# Mutating a minibinder against a response regulator receiver domain

The target is a response regulator receiver domain-containing protein from Chitinophagaceae.

Target sequence: MISKHTILYAEDDIDDVFMVKEAFEKHDHIEVVHAFNGWEALQILNKMHSNDVLPCLLILDINMPVMDGKEALAKVRNNQHLKSIPIVLFSTSNSISDQFFAQQWSVELITKPLNYNDLEGIAREFVSRCNFEINQLKQST

Starting minibinder: MSELQRRIERLARRYPDNADSIREVFGRLDREFGARDAEKLVSRMERVEPKRVDRHLEILEEILQ

Modelled complex:
Amino acid sequence: MISKHTILYAEDDIDDVFMVKEAFEKHDHIEVVHAFNGWEALQILNKMHSNDVLPCLLILDINMPVMDGKEALAKVRNNQHLKSIPIVLFSTSNSISDQFFAQQWSVELITKPLNYNDLEGIAREFVSRCNFEINQLKQST
Amino acid sequence: MSELQRRIERLARRYPDNADSIREVFGRLDREFGARDAEKLVSRMERVEPKRVDRHLEILEEILQ
């Protein structure tokens, strides 16, 4: 009944998943949905799309098993139905290679904090990158 | 009994109203994600404020769904 926005977070490290979900505890209008790798994220995206819904943000860790975040990003951007989804890379490193990759695909790279002592700051960072109107464009006509 | 299992039992004794949930959640974490990941989350639970124990476990259960 209550309309919720979805942030999809692809991450294999369950400690990071826990901390991001905790960061959104007080954001009642946002649900953080978790995928354990890029392939699982794509399955969730395709399922959501089949119901005429997209997440307002896709957060991708870079290093994941099965399908990493770089491959997942490329697949989302090359999919006509998914390419409008805002994407952020969320990584423990900010190597020059990763920064160049992010720039090539016009996505932001956010470095994971060494500790998660400012959860509201983390939530604000992700909220500022959401497209909260992503589903309204599809429904307007 | 492994060190990890001893830590889980100590948490269950510390929070007796949550004991069954603690054992089930961290047992699943160990089985599904391995001891290293389970140990990280046990460490977070060892530092949690008592008033947040229920919510802490709810988040872990959500991840395990």

Nothing here was measured in a lab: every structure and outcome is a computational prediction.

## 1. D37N and R44S

In binder helix 3, D37 touches target I14, while R44 lies against target F18 and M19 and forms a salt bridge with D15. Predicted affinity is lower for this variant, and no reliable complex emerges. Serine probably lacks the reach and charge to replace arginine.

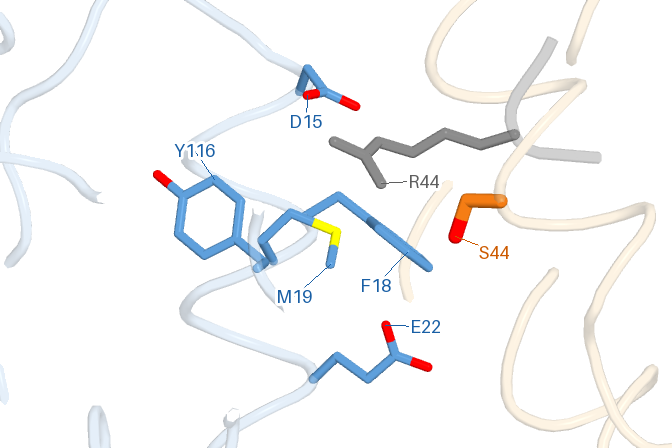
R44S near target D15, F18 and M19, with the old side chain gray, the new one orange and target residues blue. These views use one predicted model apiece and draw its polar contacts as dashes; the discussion ignores those that don't recur across predictions.

## 2. K40R and H56K

Binder K40 pairs with target D13 and touches D15; H56, in helix 4, rests on target F18. The variant outperforms the start in silico, and both mutations are kept. R40 bridges both aspartates, while K56 retains F18 and pairs with target E22 and E25, although binder R52 loses E22. The added charge pairing may explain the gain.

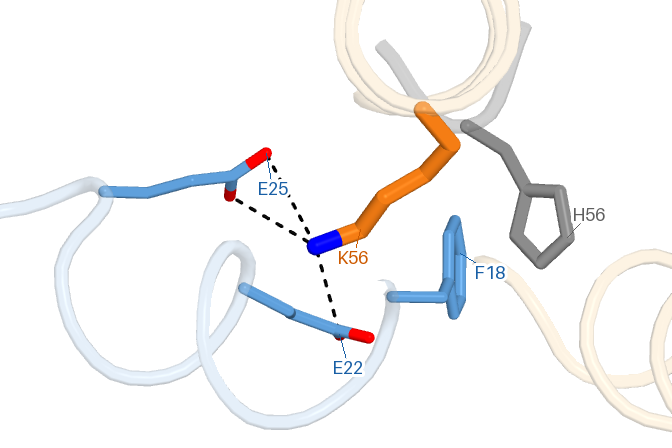
H56K beside target F18, E22 and E25.

## 3. R52N and I59F

In helix 4, R52 pairs with target E25, and I59 sits against target F18, K21 and E22. This combination is expected to hurt badly, and the binder's placement becomes uncertain. Asparagine gives up a charge, and phenylalanine may crowd the space isoleucine fills.

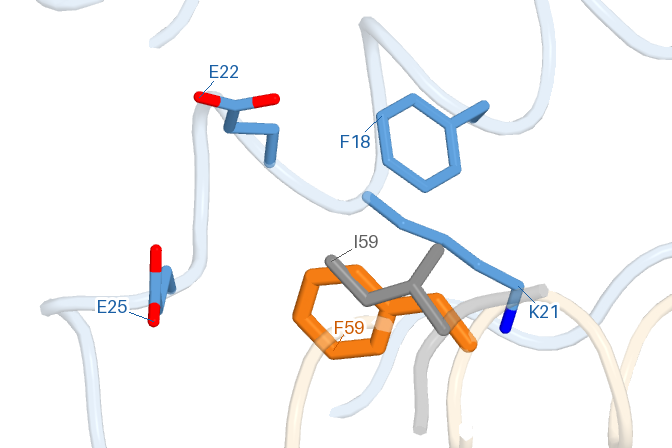
I59F with target F18, K21, E22 and E25.

## 4. L41I, R44D and E62G

Binder L41 touches target I14 and F18, R44 pairs with target D15, and E62 pairs with target K21. Predicted affinity is far lower, with no dependable binding mode. Aspartate could repel D15, while glycine removes a salt bridge and tends to weaken helices.

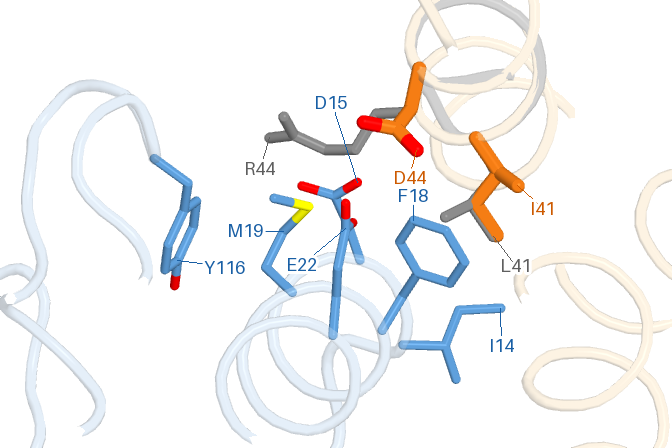
R44D and L41I laid onto the earlier pose, near target I14, D15 and F18.

## 5. D37A and L41Y

Binder D37 touches target I14 near the similarly charged D13, and L41 meets target I14 and F18. The pair is predicted to be strongly deleterious, leaving the complex poorly defined. Tyrosine's bulk and hydroxyl may not suit this hydrophobic spot.

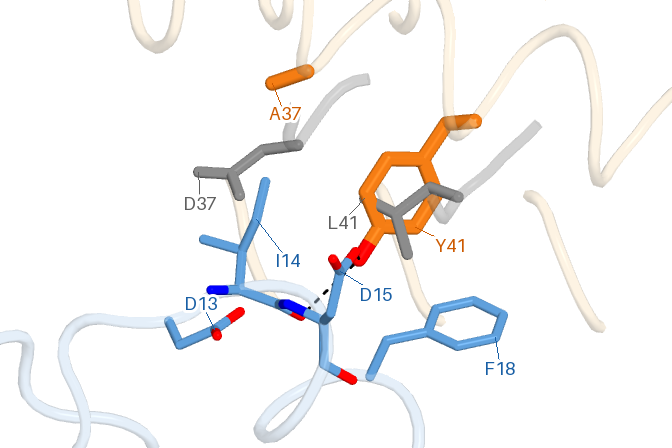
L41Y and D37A by target D13, I14, D15 and F18.

## 6. L29I, R55W and K56R

Binder L29, in helix 2, grazes target I14, and R55 grazes target E25. Binder K56 contacts target F18, E22 and E25. In silico, the variant greatly underperforms the best design so far and finds no convincing pose. Tryptophan may sit poorly by the acidic patch, but any of the three could be responsible.

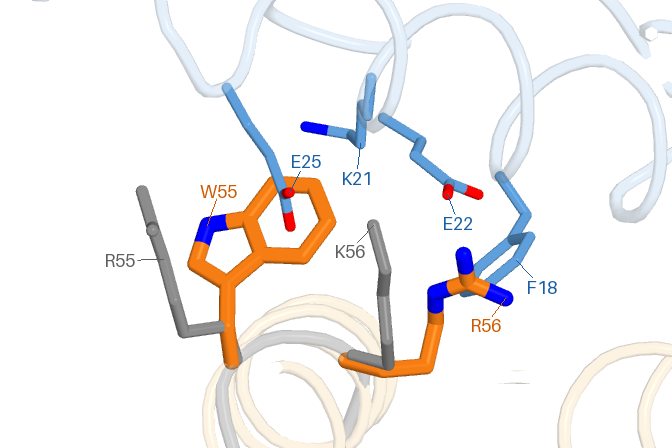
K56R and R55W overlaid on the earlier pose, near target F18, E22 and E25.

## 7. R40K and M45F

Binder R40 bridges target D13 and D15, while M45, also in helix 3, makes no lasting target contact. Predicted affinity is much higher, so both mutations go forward. F45 now reaches target F18, and the restored K40 bridges only D13. Binder R52 regains target E22, while K56 loses E25 and some packing against E22. The new aromatic contact is a plausible cause, though it is not tested alone.

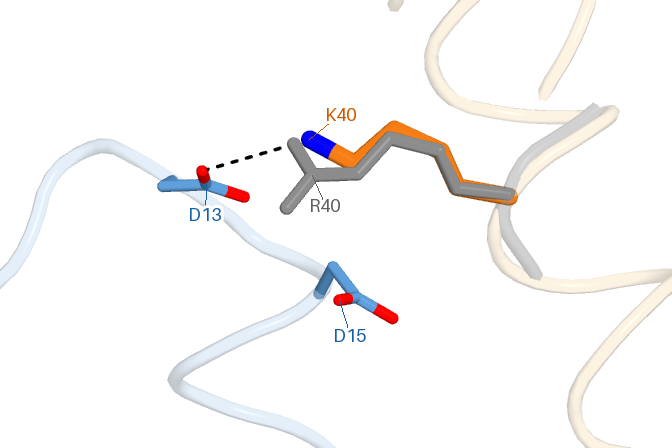
R40K beside target D13 and D15.

## 8. E24R and R31A

Neither E24 nor R31, both in binder helix 2, steadily touches the target. Changing them is expected to hurt considerably. The replacements make no steady contacts either, but binder R52 loses target E22 and sits near the positive K26. The contacts do not explain so large an effect.

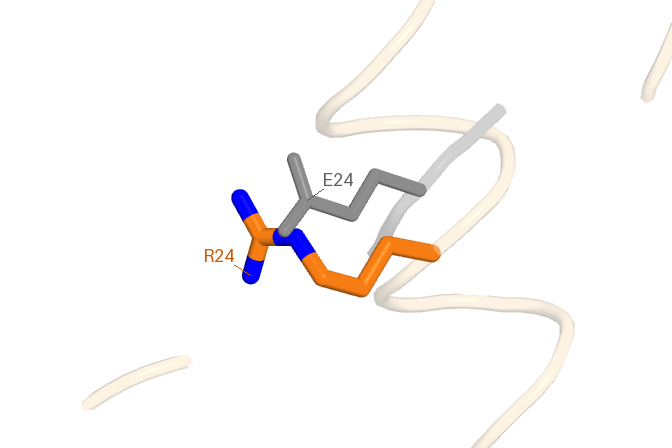
E24R, with no target residue close enough to draw.

## 9. F33H and D37N

Binder F33, in helix 2, lies against target I14 and F36, and D37 touches I14 near D13. The variant underperforms in silico. Both replacements keep their packing partners, and binder L29 and K56 gain contact with target I14 and E22, respectively. Histidine may be too polar for this hydrophobic patch.

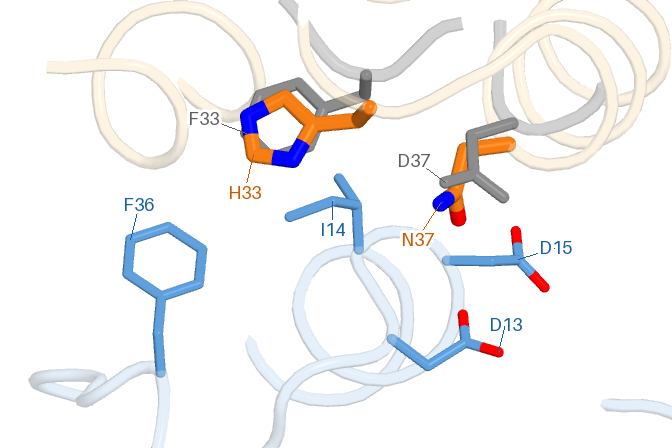
F33H and D37N near target D13, I14 and F36.

## 10. D37H and R52Q

Binder D37 rests on target I14, and R52 pairs with target E22 and E25. Predicted affinity is markedly lower. H37 still touches I14, but Q52 makes no steady contact. Losing its charge may outweigh a new salt bridge between binder K40 and target D15.

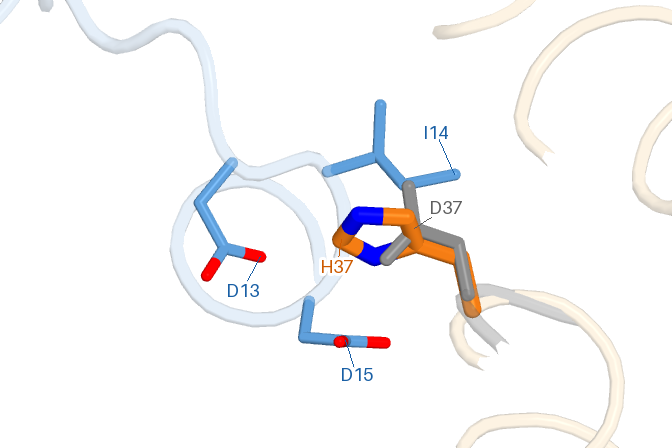
D37H with target D13, I14 and D15.

## 11. F33L, F45H and L60I

Binder F33 covers target I14 and F36, while F45 and L60 both meet target F18. Together the mutations are predicted to be highly deleterious, and no trustworthy pose results. Changing size, polarity and branching at once probably spoils the hydrophobic fit.

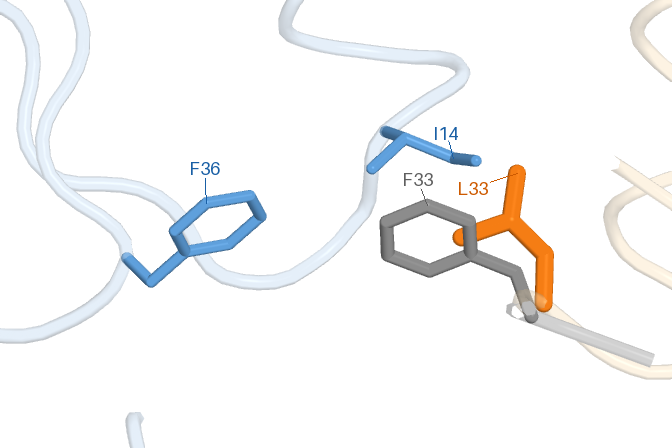
F33L superimposed on the earlier pose, beside target I14 and F36.

## 12. K56M, I59R and E62K

Along helix 4, K56 pairs with target E22, I59 touches target F18, K21 and E22, and E62 pairs with K21. The variant heavily underperforms in silico, without a credible complex. Both salt bridges become impossible, and the new positive charges could repel K21.

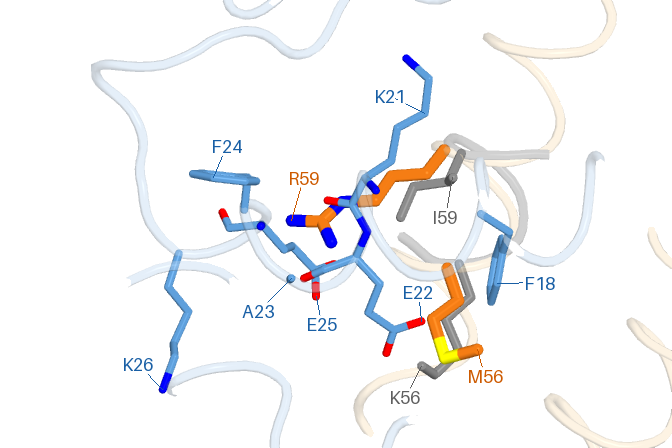
I59R and K56M placed on the earlier pose, near target F18, K21 and E22.

## 13. E62I and I63M

Binder E62 pairs with target K21, and I63 nestles among target I14, V17, F18 and K21. These mutations are expected to hurt severely, and the docking becomes unreliable. Position 62 loses its charge, and flexible methionine may fit less snugly at 63.

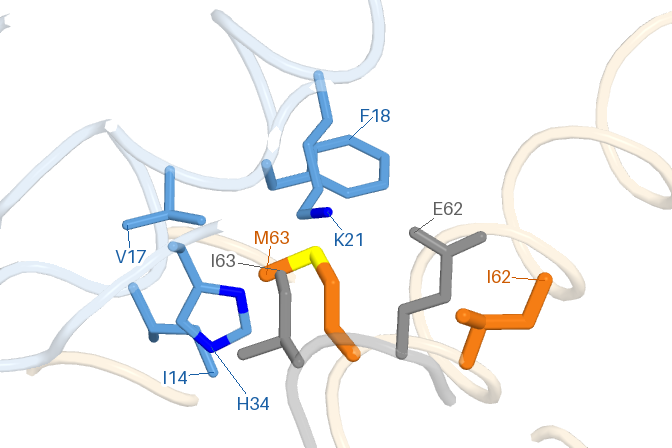
I63M and E62I near target I14, V17, F18 and K21.

## 14. R44H and K56A

Binder R44 and K56 both touch target F18, pairing with target D15 and E22, respectively. Predicted affinity falls steeply, and the pose is uncertain. Neither replacement offers a long chain with a positive tip, so packing and charge pairing probably suffer together.

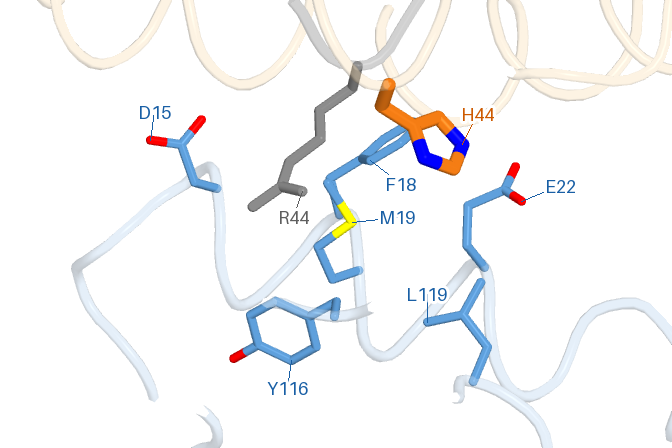
R44H near target D15, F18 and M19.

## 15. K40H and I63W

Binder K40 bridges to target D13, while I63 contacts target I14, V17, F18 and K21. The combination is predicted to be very deleterious, with no well-defined complex. Histidine is mostly neutral, and tryptophan may be too large for isoleucine's place.

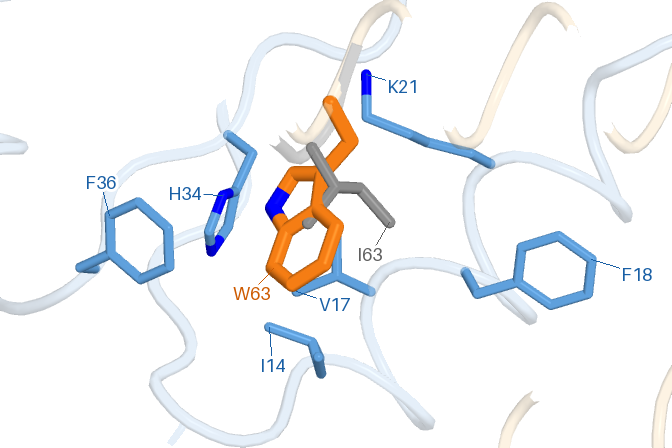
I63W laid over the earlier pose, among target I14, V17, F18 and K21.

## 16. L29M, R44N and K56Q

Binder L29 only brushes target I14, whereas R44 and K56 form salt bridges with target D15 and E22. This variant underperforms by a wide margin in silico and lacks a dependable pose. As in variant 14, removing both charges is a likely cause.

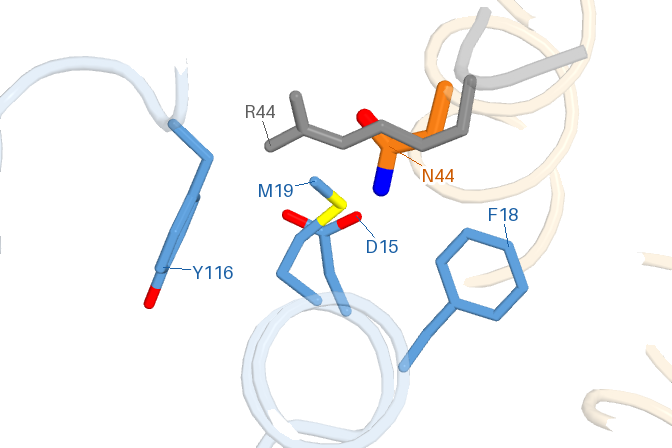
R44N set on the earlier pose, by target D15, F18 and M19.

## 17. K40R and R44K

Binder K40 pairs with target D13, and R44 pairs with target D15 while touching F18 and M19. The swap is expected to hurt. Yet K44 keeps all these partners, and R40 adds a bridge to D15, so contacts alone do not explain it. The result hints that H56K drove the gain in variant 2.

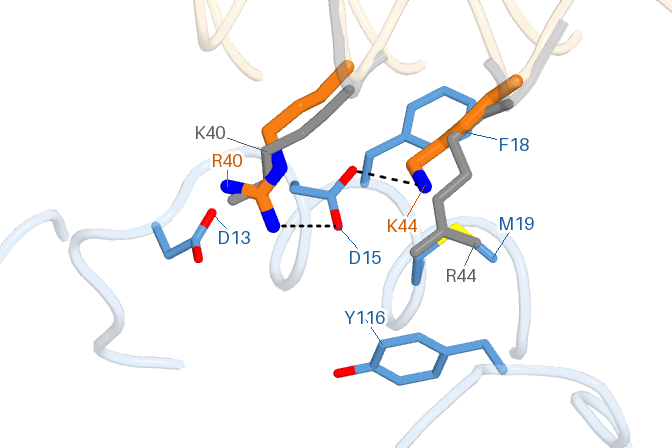
R44K and K40R with target D13, D15, F18 and M19.

## 18. E32Q, D37N and D54A

Binder E32 and D54, in helices 2 and 4, have no steady target contact; D37 touches target I14 close to D13. Predicted affinity is higher, and all three mutations are kept. N37 retains I14 without the charge conflict, Q32 and A54 make no steady contact, and binder R52 loses target E22. Less negative charge may suit this acidic surface. D37N also appears in variants 1 and 9, where its partner mutations may have masked a benefit.

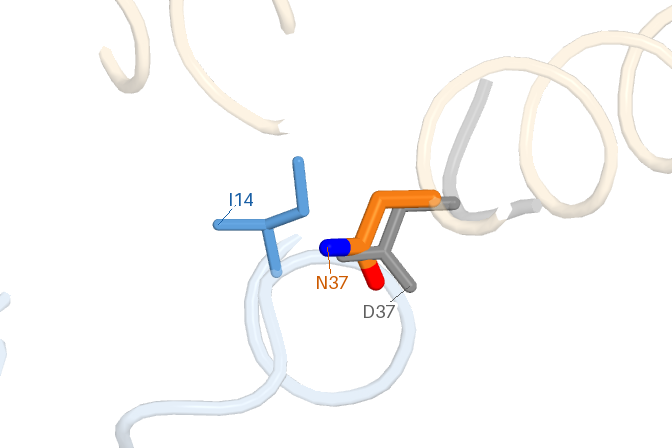
D37N beside target I14.

## The final design

Variant 18 is the overall best, carrying E32Q, D37N, M45F, D54A and H56K. It far outperforms the start in silico, with a confidently predicted interface.

Final sequence: MSELQRRIERLARRYPDNADSIREVFGRLDRQFGARNAEKLVSRFERVEPKRVARKLEILEEILQ

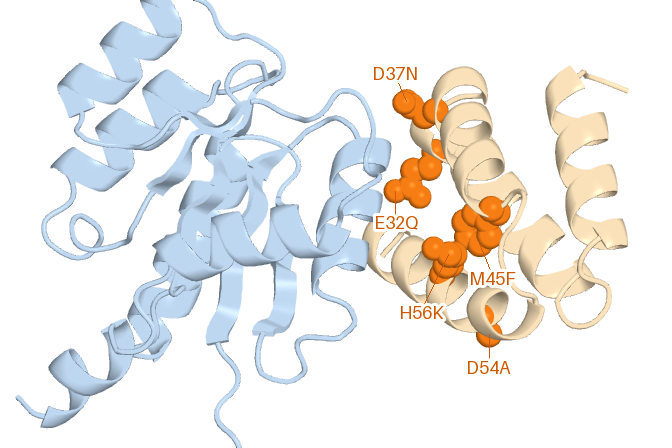
The whole final complex, with the target pale blue, the binder pale orange and side chains that differ from the start as orange spheres.

## What this target wants

The predictions favor a hydrophobic center built around target F18 and I14. Binder L41, F45, I59, L60 and I63 surround F18, while F33 covers I14 and target F36.

Around that center, they favor complementary charges: binder K40 for target D13, R44 for D15, K56 for E22 and E62 for K21. Neutral asparagine appears to suit binder position 37. Arginine may also matter at 52, although its salt bridges are absent from the final model.

The predictions disfavor variants that shorten or neutralize the charged side chains at 40, 44, 52, 56 and 62, add bulk at 41, 59 or 63, or put polar residues in the hydrophobic center. Even changes away from the interface can lower predicted affinity. Because every variant combines mutations, these preferences for individual positions remain inferences.